Scientist: How does a small helical binder hold a surface that mixes charged side chains, exposed backbone and scattered hydrophobic groups? That is the problem at this site on a bacterial thioredoxin-dependent peroxiredoxin.

The target sequence is: MKQLARLAFALLICMATSAHALEVGQKAPDFALQGSDGKTYRLADFAGKQGFVLAWFPKAFTPGCTAELGSLRDGADAIAAYDASVFMVSLDPPDKNADFAKSQDARHVLLSDADGSVAAAYGVVSSGDLFPDRWTFYVDKDGVVREIDRSVSTGSAGADIARKLGELGFPKK

The starting design, an 81-residue minibinder, is: MSEEEEIEEFVDRLLDEFFEENPVPEDEEDEVREILTRFLQLLYREVAEKAREHGMDPAEFVEENKAYFKRRALELLRLLQ

The predicted pose of the binder on its target:
């Protein structure tokens, strides 16, 4: 009896929709993710210090994600005019994202959310779907989400990030 | 190997690792394992379907994403306690 009630309740919760979607004006969900450079990056590294950008992408080594990473590399100097750290993020394992970054001569670190917990908190995935939406989050140094770009263009993503950082008033270096 | 056998083998291996990392009382482990097995087999099928939609080999994709399955199992375990 206790087992059956727990099973029914647990299945109901697990089959239900996720928590409310992250919105502009809310605090960015916490994270501690391994980067393609072997370092761990934490929200606390930025809190009170500088803003950051998280560009979620579906899967390493696919055409759209390759184009997006190349665009960030090509736009890296324009992005570097701003005091903000820019990352691409996926559920790929750290070794795969490291290989992907190397293959594209990436100028930005790729973060690995291997267990999908941060992607779920950002609302870029649903249950059983480990291919995050291609959304880019702009977070200020107070940890507040300033913009969510849900219509990322892979070929111009680097230039678009630089432009958006300017439009949002992120500090210049 | 049939898909059902692949699912059973993956889930059994995953839960062996999971319970080493997340011990439960000995007198509860069989019951908890049964619940997690049913959940993880359903989750496997969901993940495999998405992998196929993206042209990925389902078994390889699921194996690559073991950390996700362990996190989901832990969430369910916490609800049971």
């Amino acid at each position: 009896m206790k087992q059956l009630a727990r099973l029914a309740f647990a299945l109901l919760i697990c089959m239900a929709t996720s928590a409310h979607a992250l919105e502009v004006g809310q605090k960015a969900p916490d994270f501690a993710l391994q980067g393609s450079d072997g370092k761990t990056y934490r929200l606390a590294d930025f809190a009170g210090k500088q803003g950051f950008v998280l560009a979620w992408f579906p899967k390493a080594f696919t055409p759209g994600c390759t184009a997006e990473l190349g665009s960030l590399r090509d736009g890296a100097d324009a992005i570097a005019a701003y005091d903000a750290s820019v990352f691409m993020v996926s559920l790929d394992p750290p070794d795969k994202n490291a290989d992907f970054a190397k293959s594209q001569d990436a100028r930005h670190v790729l973060l690995s959310d291997a267990d999908g917990s941060v992607a779920a908190a950002y609302g870029v995935v649903s249950s059983g779907d480990l291919f995050p939406d291609r959304w880019t989050f702009y977070v200020d140094k107070d940890g507040v989400v300033r913009e969510i770009d849900r219509s990322v263009s892979t070929g111009s993503a680097g230039a678009d990030i630089a432009r958006k950082l300017g439009e949002l008033g992120f500090p210049k270096k | 190997m049939s898909e059902e056998e692949e699912i059973e083998e993956f889930v059994d291996r995953l839960l062996d690792e999971f319970f080493e990392e997340n011990p439960v009382p000995e007198d509860e482990e069989d019951e908890v394992r049964e619940i997690l097995t049913r959940f993880l087999q359903l989750l496997y099928r969901e993940v495999a379907e998405k992998a196929r939609e993206h042209g990925m080999d389902p078994a390889e994709f699921v194996e690559e994403n073991k950390a996700y399955f362990k996190r989901r199992a832990l969430e369910l375990l916490r609800l049971l306690q």

Colleague: It has to cover the nonpolar patches while leaving the polar groups with partners or access to water. Here the binder's second and third helices and the loop between them meet target loops around K59, D115 and S127 to F131, along with a helical stretch from Q3 to C14. All structures and effects come from computation, with no experimental measurement behind them. Each candidate is compared with the baseline, the best design up to that point.

Scientist: What does Y68F do, in the binder's third helix?

Colleague: Predicted binding is much weaker. Y68 lies against the target's D115 and L130 and hydrogen bonds to the backbone of G128. Phenylalanine keeps the packing but has no hydroxyl for that bond. Binder R71 also loses its hydrogen bond to target G116, and binder R72 loses its bond to S127, while binder E46 gains contact with G128. The hydroxyl seems to help position its neighbours too.

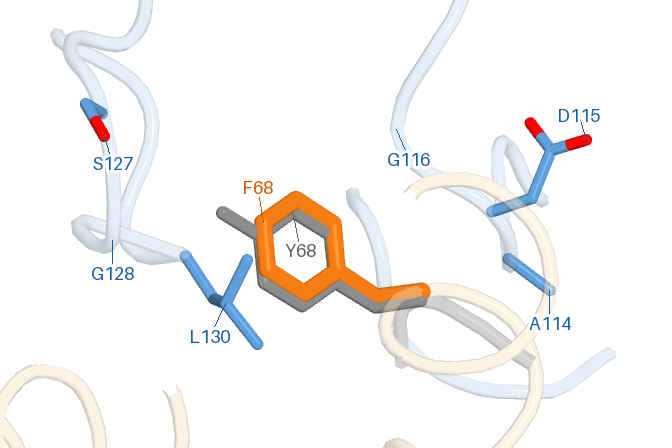
Y68F is shown near target D115, G128 and L130, with the old side chain gray, the new one orange and target residues blue. Each close-up shows one of several predicted models, with close polar atoms joined by dashes; the description keeps to bonds found in a majority of the models.

Scientist: And a larger ring there, Y68W?

Colleague: That ranks far lower, and the complex has no reliable predicted arrangement, so its contacts are unknown. Tryptophan can donate a hydrogen bond, but from a different place on a bulkier ring. Taken with phenylalanine, this suggests that reaching the target's G128 backbone takes tyrosine's particular geometry. Y68 stays.

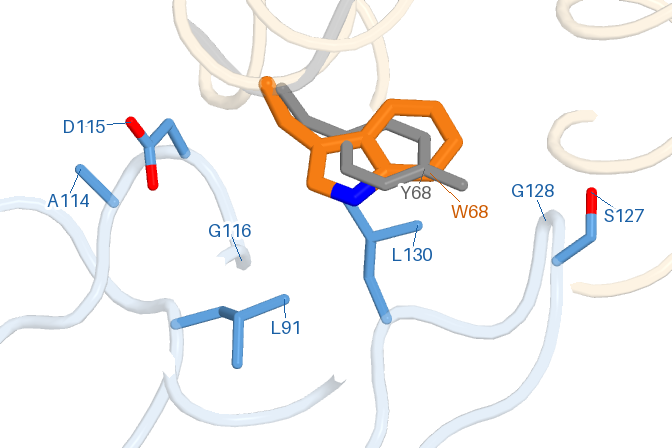
Y68W is laid onto the earlier design's pose, near target D115, G128 and L130.

Scientist: What about E64P, earlier in the same helix?

Colleague: The modelled interaction gets much weaker. Binder E64 forms salt bridges with the target's K59 and K96 and rests against P93. Proline gives up the charge pairing and only grazes P93. The bond from binder R71 to target G116 also goes, though binder E46 picks up G128. Proline lacks a backbone NH, so helix strain may add to the cost.

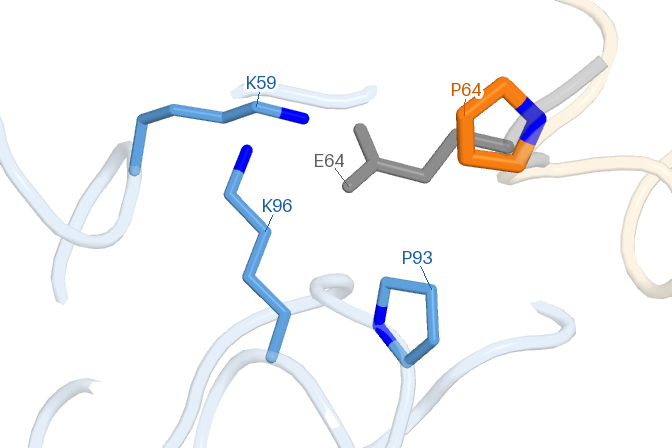
E64P is shown with target K59, P93 and K96.

Scientist: How does R71Q fare, further along that helix?

Colleague: It is predicted to be very harmful. Binder R71 hydrogen bonds to the backbone of target D115 and G116 and lies along D115 and S117. With glutamine, the binder cannot be placed with confidence. A shorter, neutral side chain may be unable to keep those bonds or make up for them.

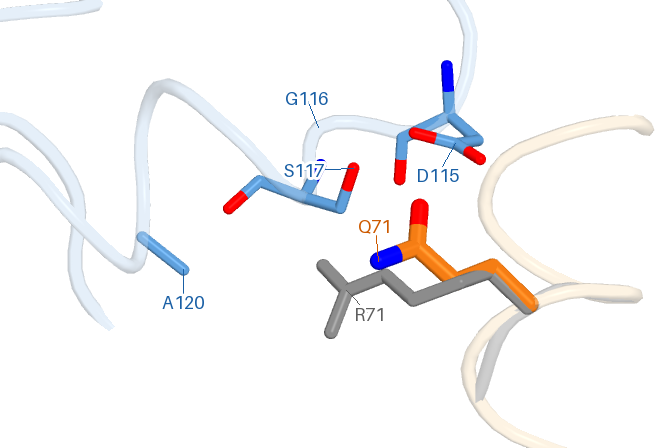
R71Q is overlaid on the earlier design's pose, beside target D115, G116, S117 and A120.

Scientist: What if the charge is reversed, with R71E?

Colleague: This candidate also ranks far lower, with no trustworthy binding geometry. Glutamate cannot donate hydrogen bonds to the target backbone as arginine can, and it would bring negative charge near the target's D115. Repulsion is plausible, but neutral glutamine fares badly too, so it cannot be the whole explanation.

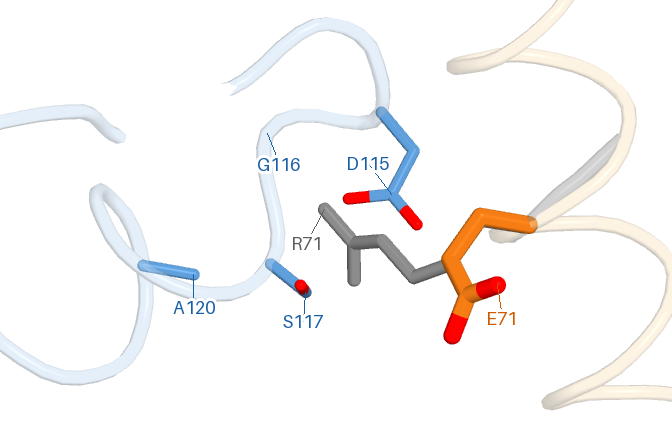
R71E is placed on the earlier design's pose, with target D115, G116, S117 and A120.

Scientist: What happens with L80F, near the binder's C terminus?

Colleague: It is predicted to be harmless, with about the same rank. L80 hydrogen bonds to target R6 through its own backbone, and phenylalanine preserves that. The ring adds packing against the target's R6, L7 and A10, while binder L79 loses touch with I13. The gain and loss may cancel, and the baseline keeps leucine.

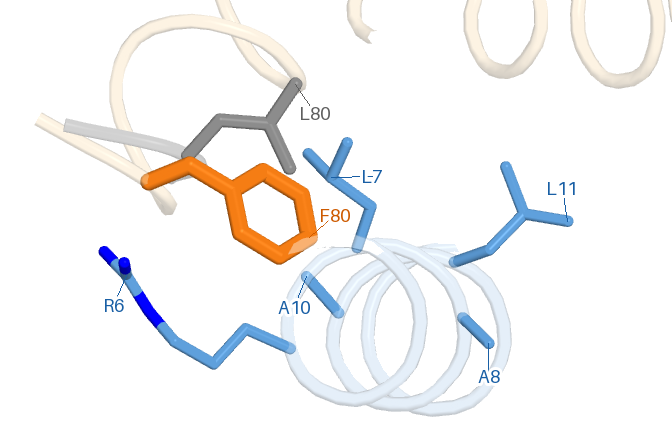
L80F is shown beside target R6, L7 and A10.

Scientist: And R71K, which keeps the positive charge?

Colleague: Predicted binding is far weaker, and the binder's placement becomes uncertain. Lysine ends in a compact amine, whereas arginine presents a broad, flat group to the target's D115 to S117 stretch. Positive charge alone evidently does not suffice, so shape may matter.

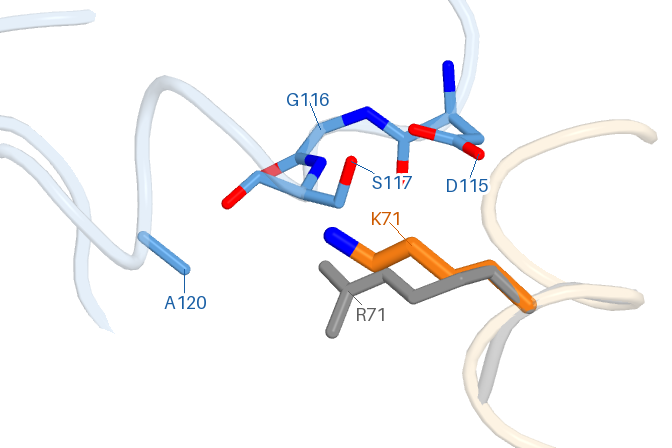
R71K is superimposed on the earlier design's pose, near target D115, G116, S117 and A120.

Scientist: What about a nonpolar side chain there, R71M?

Colleague: The modelled interaction again gets much weaker, and no dependable pose emerges. Methionine resembles arginine's flexible stem but cannot reproduce its hydrogen bonds to the target backbone. A slender hydrophobic chain seems to offer too little in return.

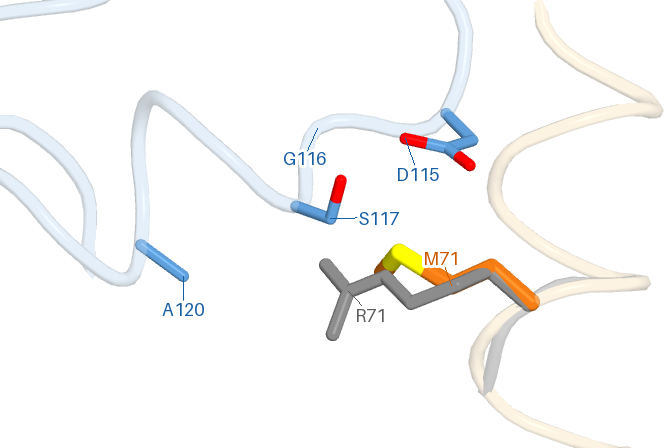
R71M is laid over the earlier design's pose, with target D115, G116, S117 and A120.

Scientist: In the binder's second helix, what does V47E do?

Colleague: It ranks far lower. V47 sits against target G128, where the absence of a side chain allows a close approach. The glutamate variant has no well-defined docking. I infer that a longer, charged group fits poorly against that backbone, especially with the target's acidic D129 next door.

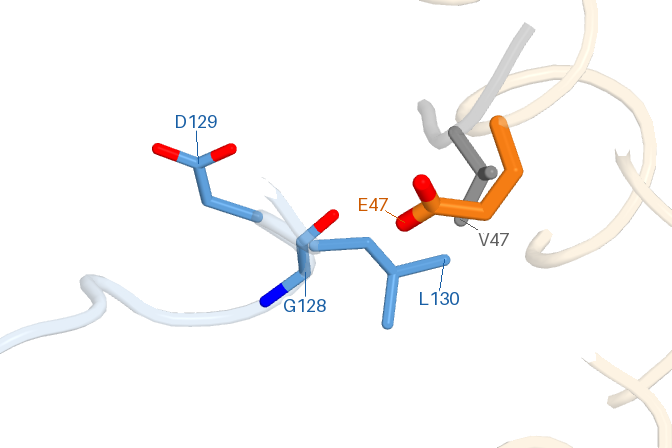
V47E is shown with target G128, D129 and L130.

Scientist: How does E64V compare with the baseline?

Colleague: It is predicted to be very harmful, and the structure of the complex is left in doubt. Valine cannot pair with the target's K59 and K96 as glutamate does. Both proline and valine remove the carboxylate, which points to charge pairing, although neither is an ideal helix residue.

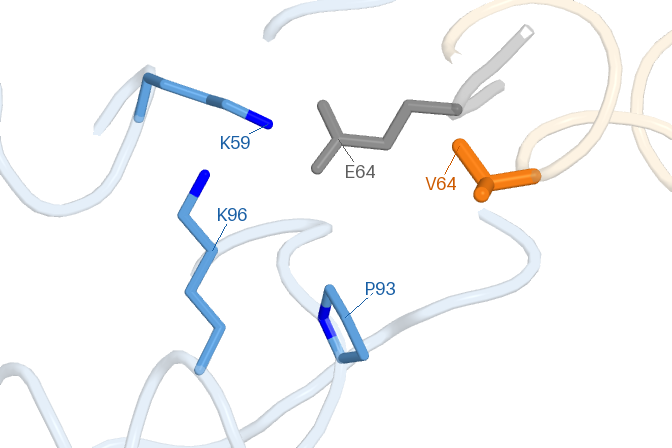
E64V is shown among target K59, P93 and K96.

Scientist: And an aromatic side chain at 71, R71W?

Colleague: Predicted binding is stronger, and this candidate becomes the baseline. Arginine's hydrogen bonds to the target backbone disappear, but tryptophan spreads across D115, G116, S117 and A120. So those bonds are replaceable. Arginine and tryptophan share a broad, flat group that glutamine, glutamate, lysine and methionine lack, and the likely lesson is that this patch favors a plane lying against it.

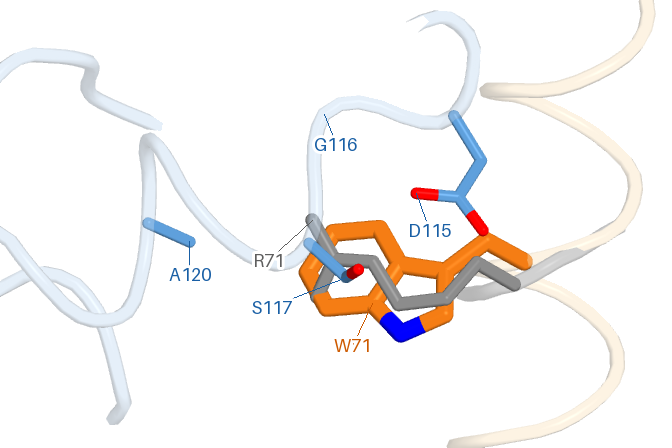
R71W is shown against target D115, G116, S117 and A120.

Scientist: With W71 in place, what does H54I do in the second helix?

Colleague: The modelled interaction gets far weaker. Binder H54 rests against the ring of target F131, and with isoleucine the prediction settles on no credible arrangement. A branched aliphatic group may be a poor replacement for ring against ring, even though it is more hydrophobic.

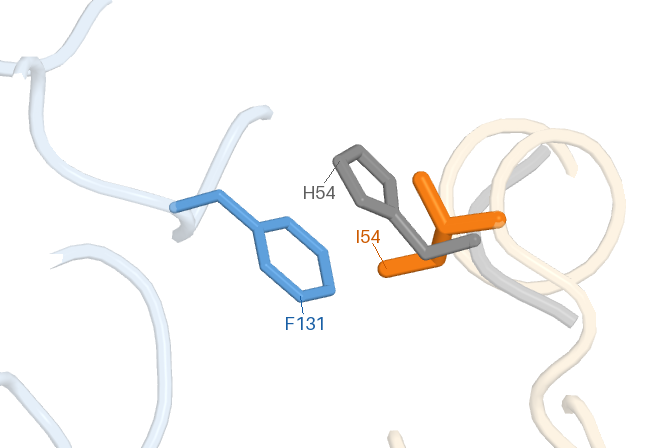
H54I is overlaid on the earlier design's pose, next to target F131.

Scientist: What about M56F, in the binder's connecting loop?

Colleague: That ranks much lower, and its position on the target is unresolved. M56 fits against the target's K59 and F131. Methionine can bend to follow those surfaces, whereas a rigid phenyl ring may be too bulky for the space. Methionine stays.

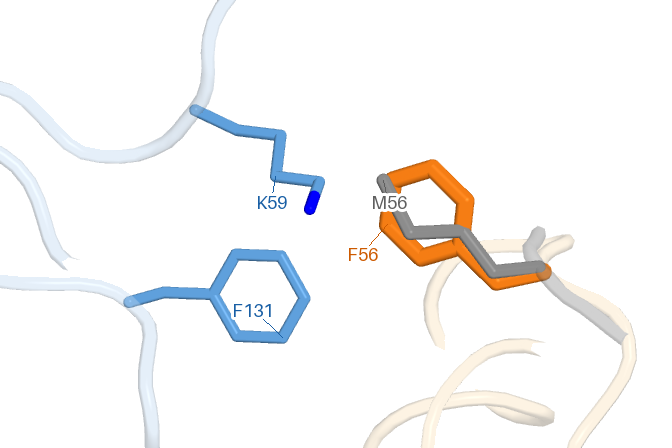
M56F is set on the earlier design's pose, with target K59 and F131.

Scientist: Does Q81D, at the end of the binder chain, change anything?

Colleague: Predicted binding is essentially unchanged. Q81 has no persistent contact with the target, and aspartate only brushes target R6. Opposite charges could attract, but a chain end is probably too mobile and exposed to profit. The substitution is not carried forward.

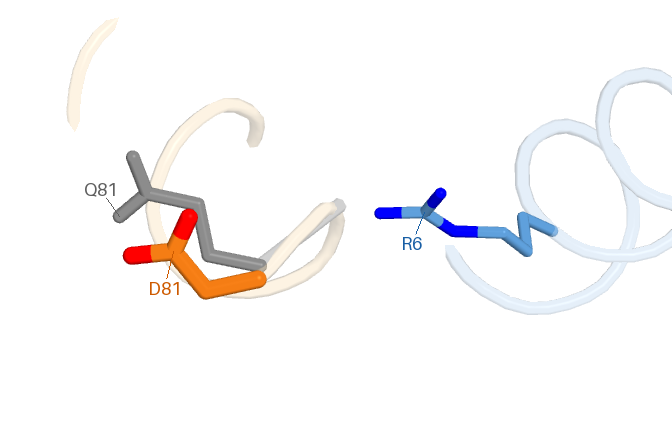
Q81D is shown near target R6.

Scientist: And F39V, in the second helix?

Colleague: It is predicted to be harmless, with no clear gain. Binder F39 touches target C14 in the starting design but has no consistent contact in the current baseline. Valine does touch C14. This part of the interface seems loose enough to accept either size, and F39 remains.

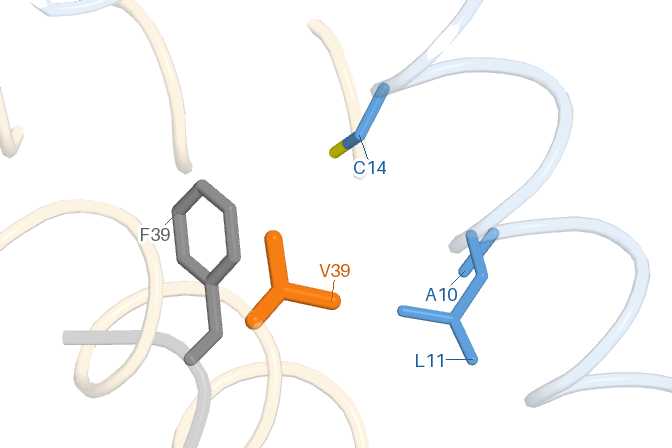
F39V is shown with target A10, L11 and C14.

Scientist: What does adding a hydroxyl do in F61Y, in the third helix?

Colleague: Predicted binding becomes much weaker. Binder F61 nestles against the target's K59, L130 and F131. Tyrosine keeps L130 and F131 and adds a hydrogen bond to the L130 backbone, but loses K59. Binder E64 also parts from target P93, and W71 from G116, while binder F39 gains L11 and E46 gains packing on S127 and G128. Accommodating the hydroxyl may shift the binder at a cost the new bond cannot repay.

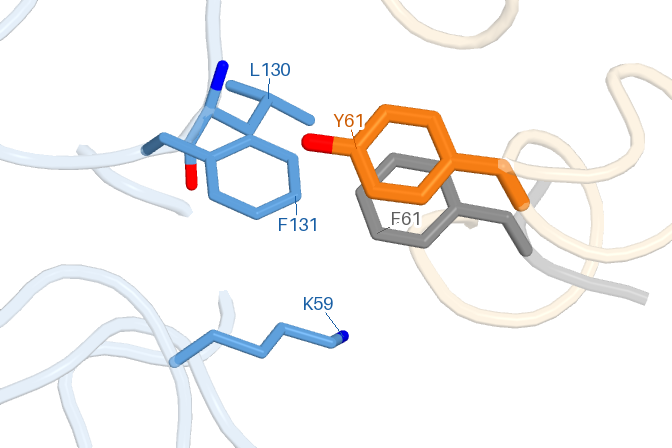
F61Y is shown with target K59, L130 and F131.

Scientist: How about N65H, a turn further along?

Colleague: It ranks higher, and H65 joins W71 in the baseline. Binder N65 only packs against target L130. Histidine keeps that, reaches L91 and hydrogen bonds to K59. Its ring probably suits this mixed spot by covering the leucines while offering a nitrogen to the lysine.

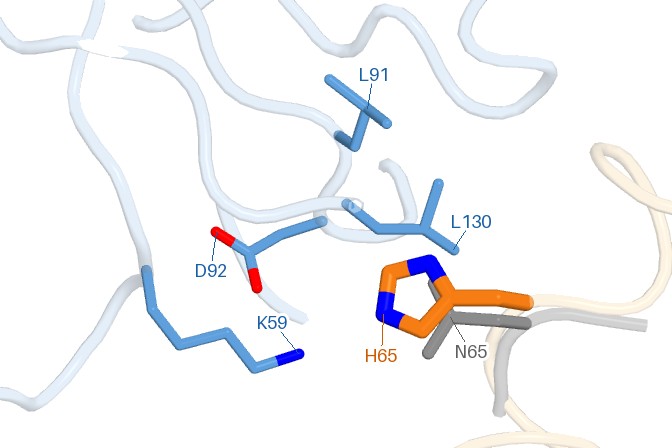
N65H is shown with target K59, L91, D92 and L130.

Scientist: What does E31Q do, in the second helix?

Colleague: The rank stays about level. In this baseline, binder E31 touches target Q3 and forms a salt bridge with R6. Glutamine trades those for a hydrogen bond to Q3. The polar contacts at this edge appear interchangeable, and E31 is retained.

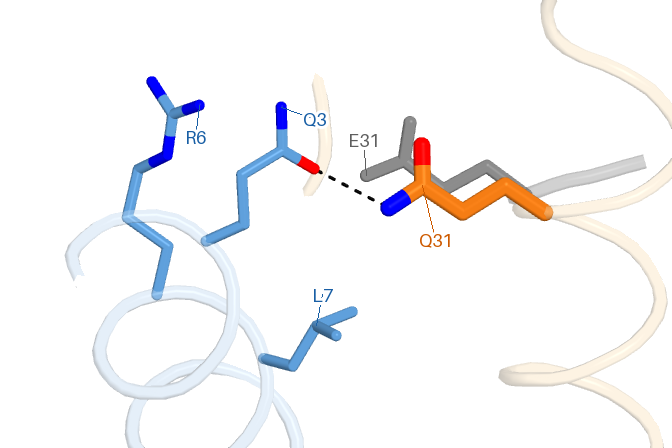
E31Q is shown near target Q3, R6 and L7.

Scientist: Which design comes out best overall?

Colleague: The one carrying N65H+R71W. It ranks far higher than the start and its modelled interface is confident, although real binding remains unknown.

Its sequence is: MSEEEEIEEFVDRLLDEFFEENPVPEDEEDEVREILTRFLQLLYREVAEKAREHGMDPAEFVEEHKAYFKWRALELLRLLQ

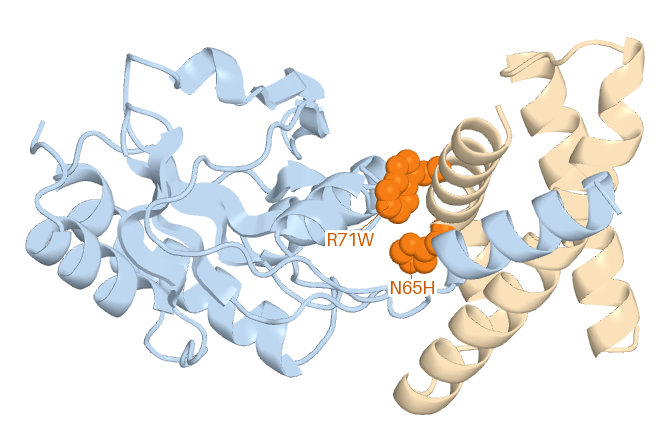
The final complex has the target in pale blue, the binder in pale orange and the side chains that differ from the start as orange spheres.

Scientist: So what does this target want from a binder?

Colleague: The predictions favor a close fit to its loops, carried largely by the binder's third helix. That means a broad, flat side chain at 71, preferably tryptophan, over target D115 to S117, and tyrosine at 68 to bond with the G128 backbone. They favor glutamate at 64 for the target's K59 and K96, histidine at 65 against K59, L91 and L130, and phenylalanine at 61. Around target F131 they prefer the binder's H54 ring and flexible M56, with compact V47 against G128.

They argue against glutamine, glutamate, lysine or methionine at 71, losing the acid at 64, swapping out the tyrosine at 68, adding a hydroxyl at 61, isoleucine at 54, phenylalanine at 56 and glutamate at 47. Binder positions 31, 39, 80 and 81, facing the target's N-terminal helix, tolerate the substitutions tried but show no predicted gain.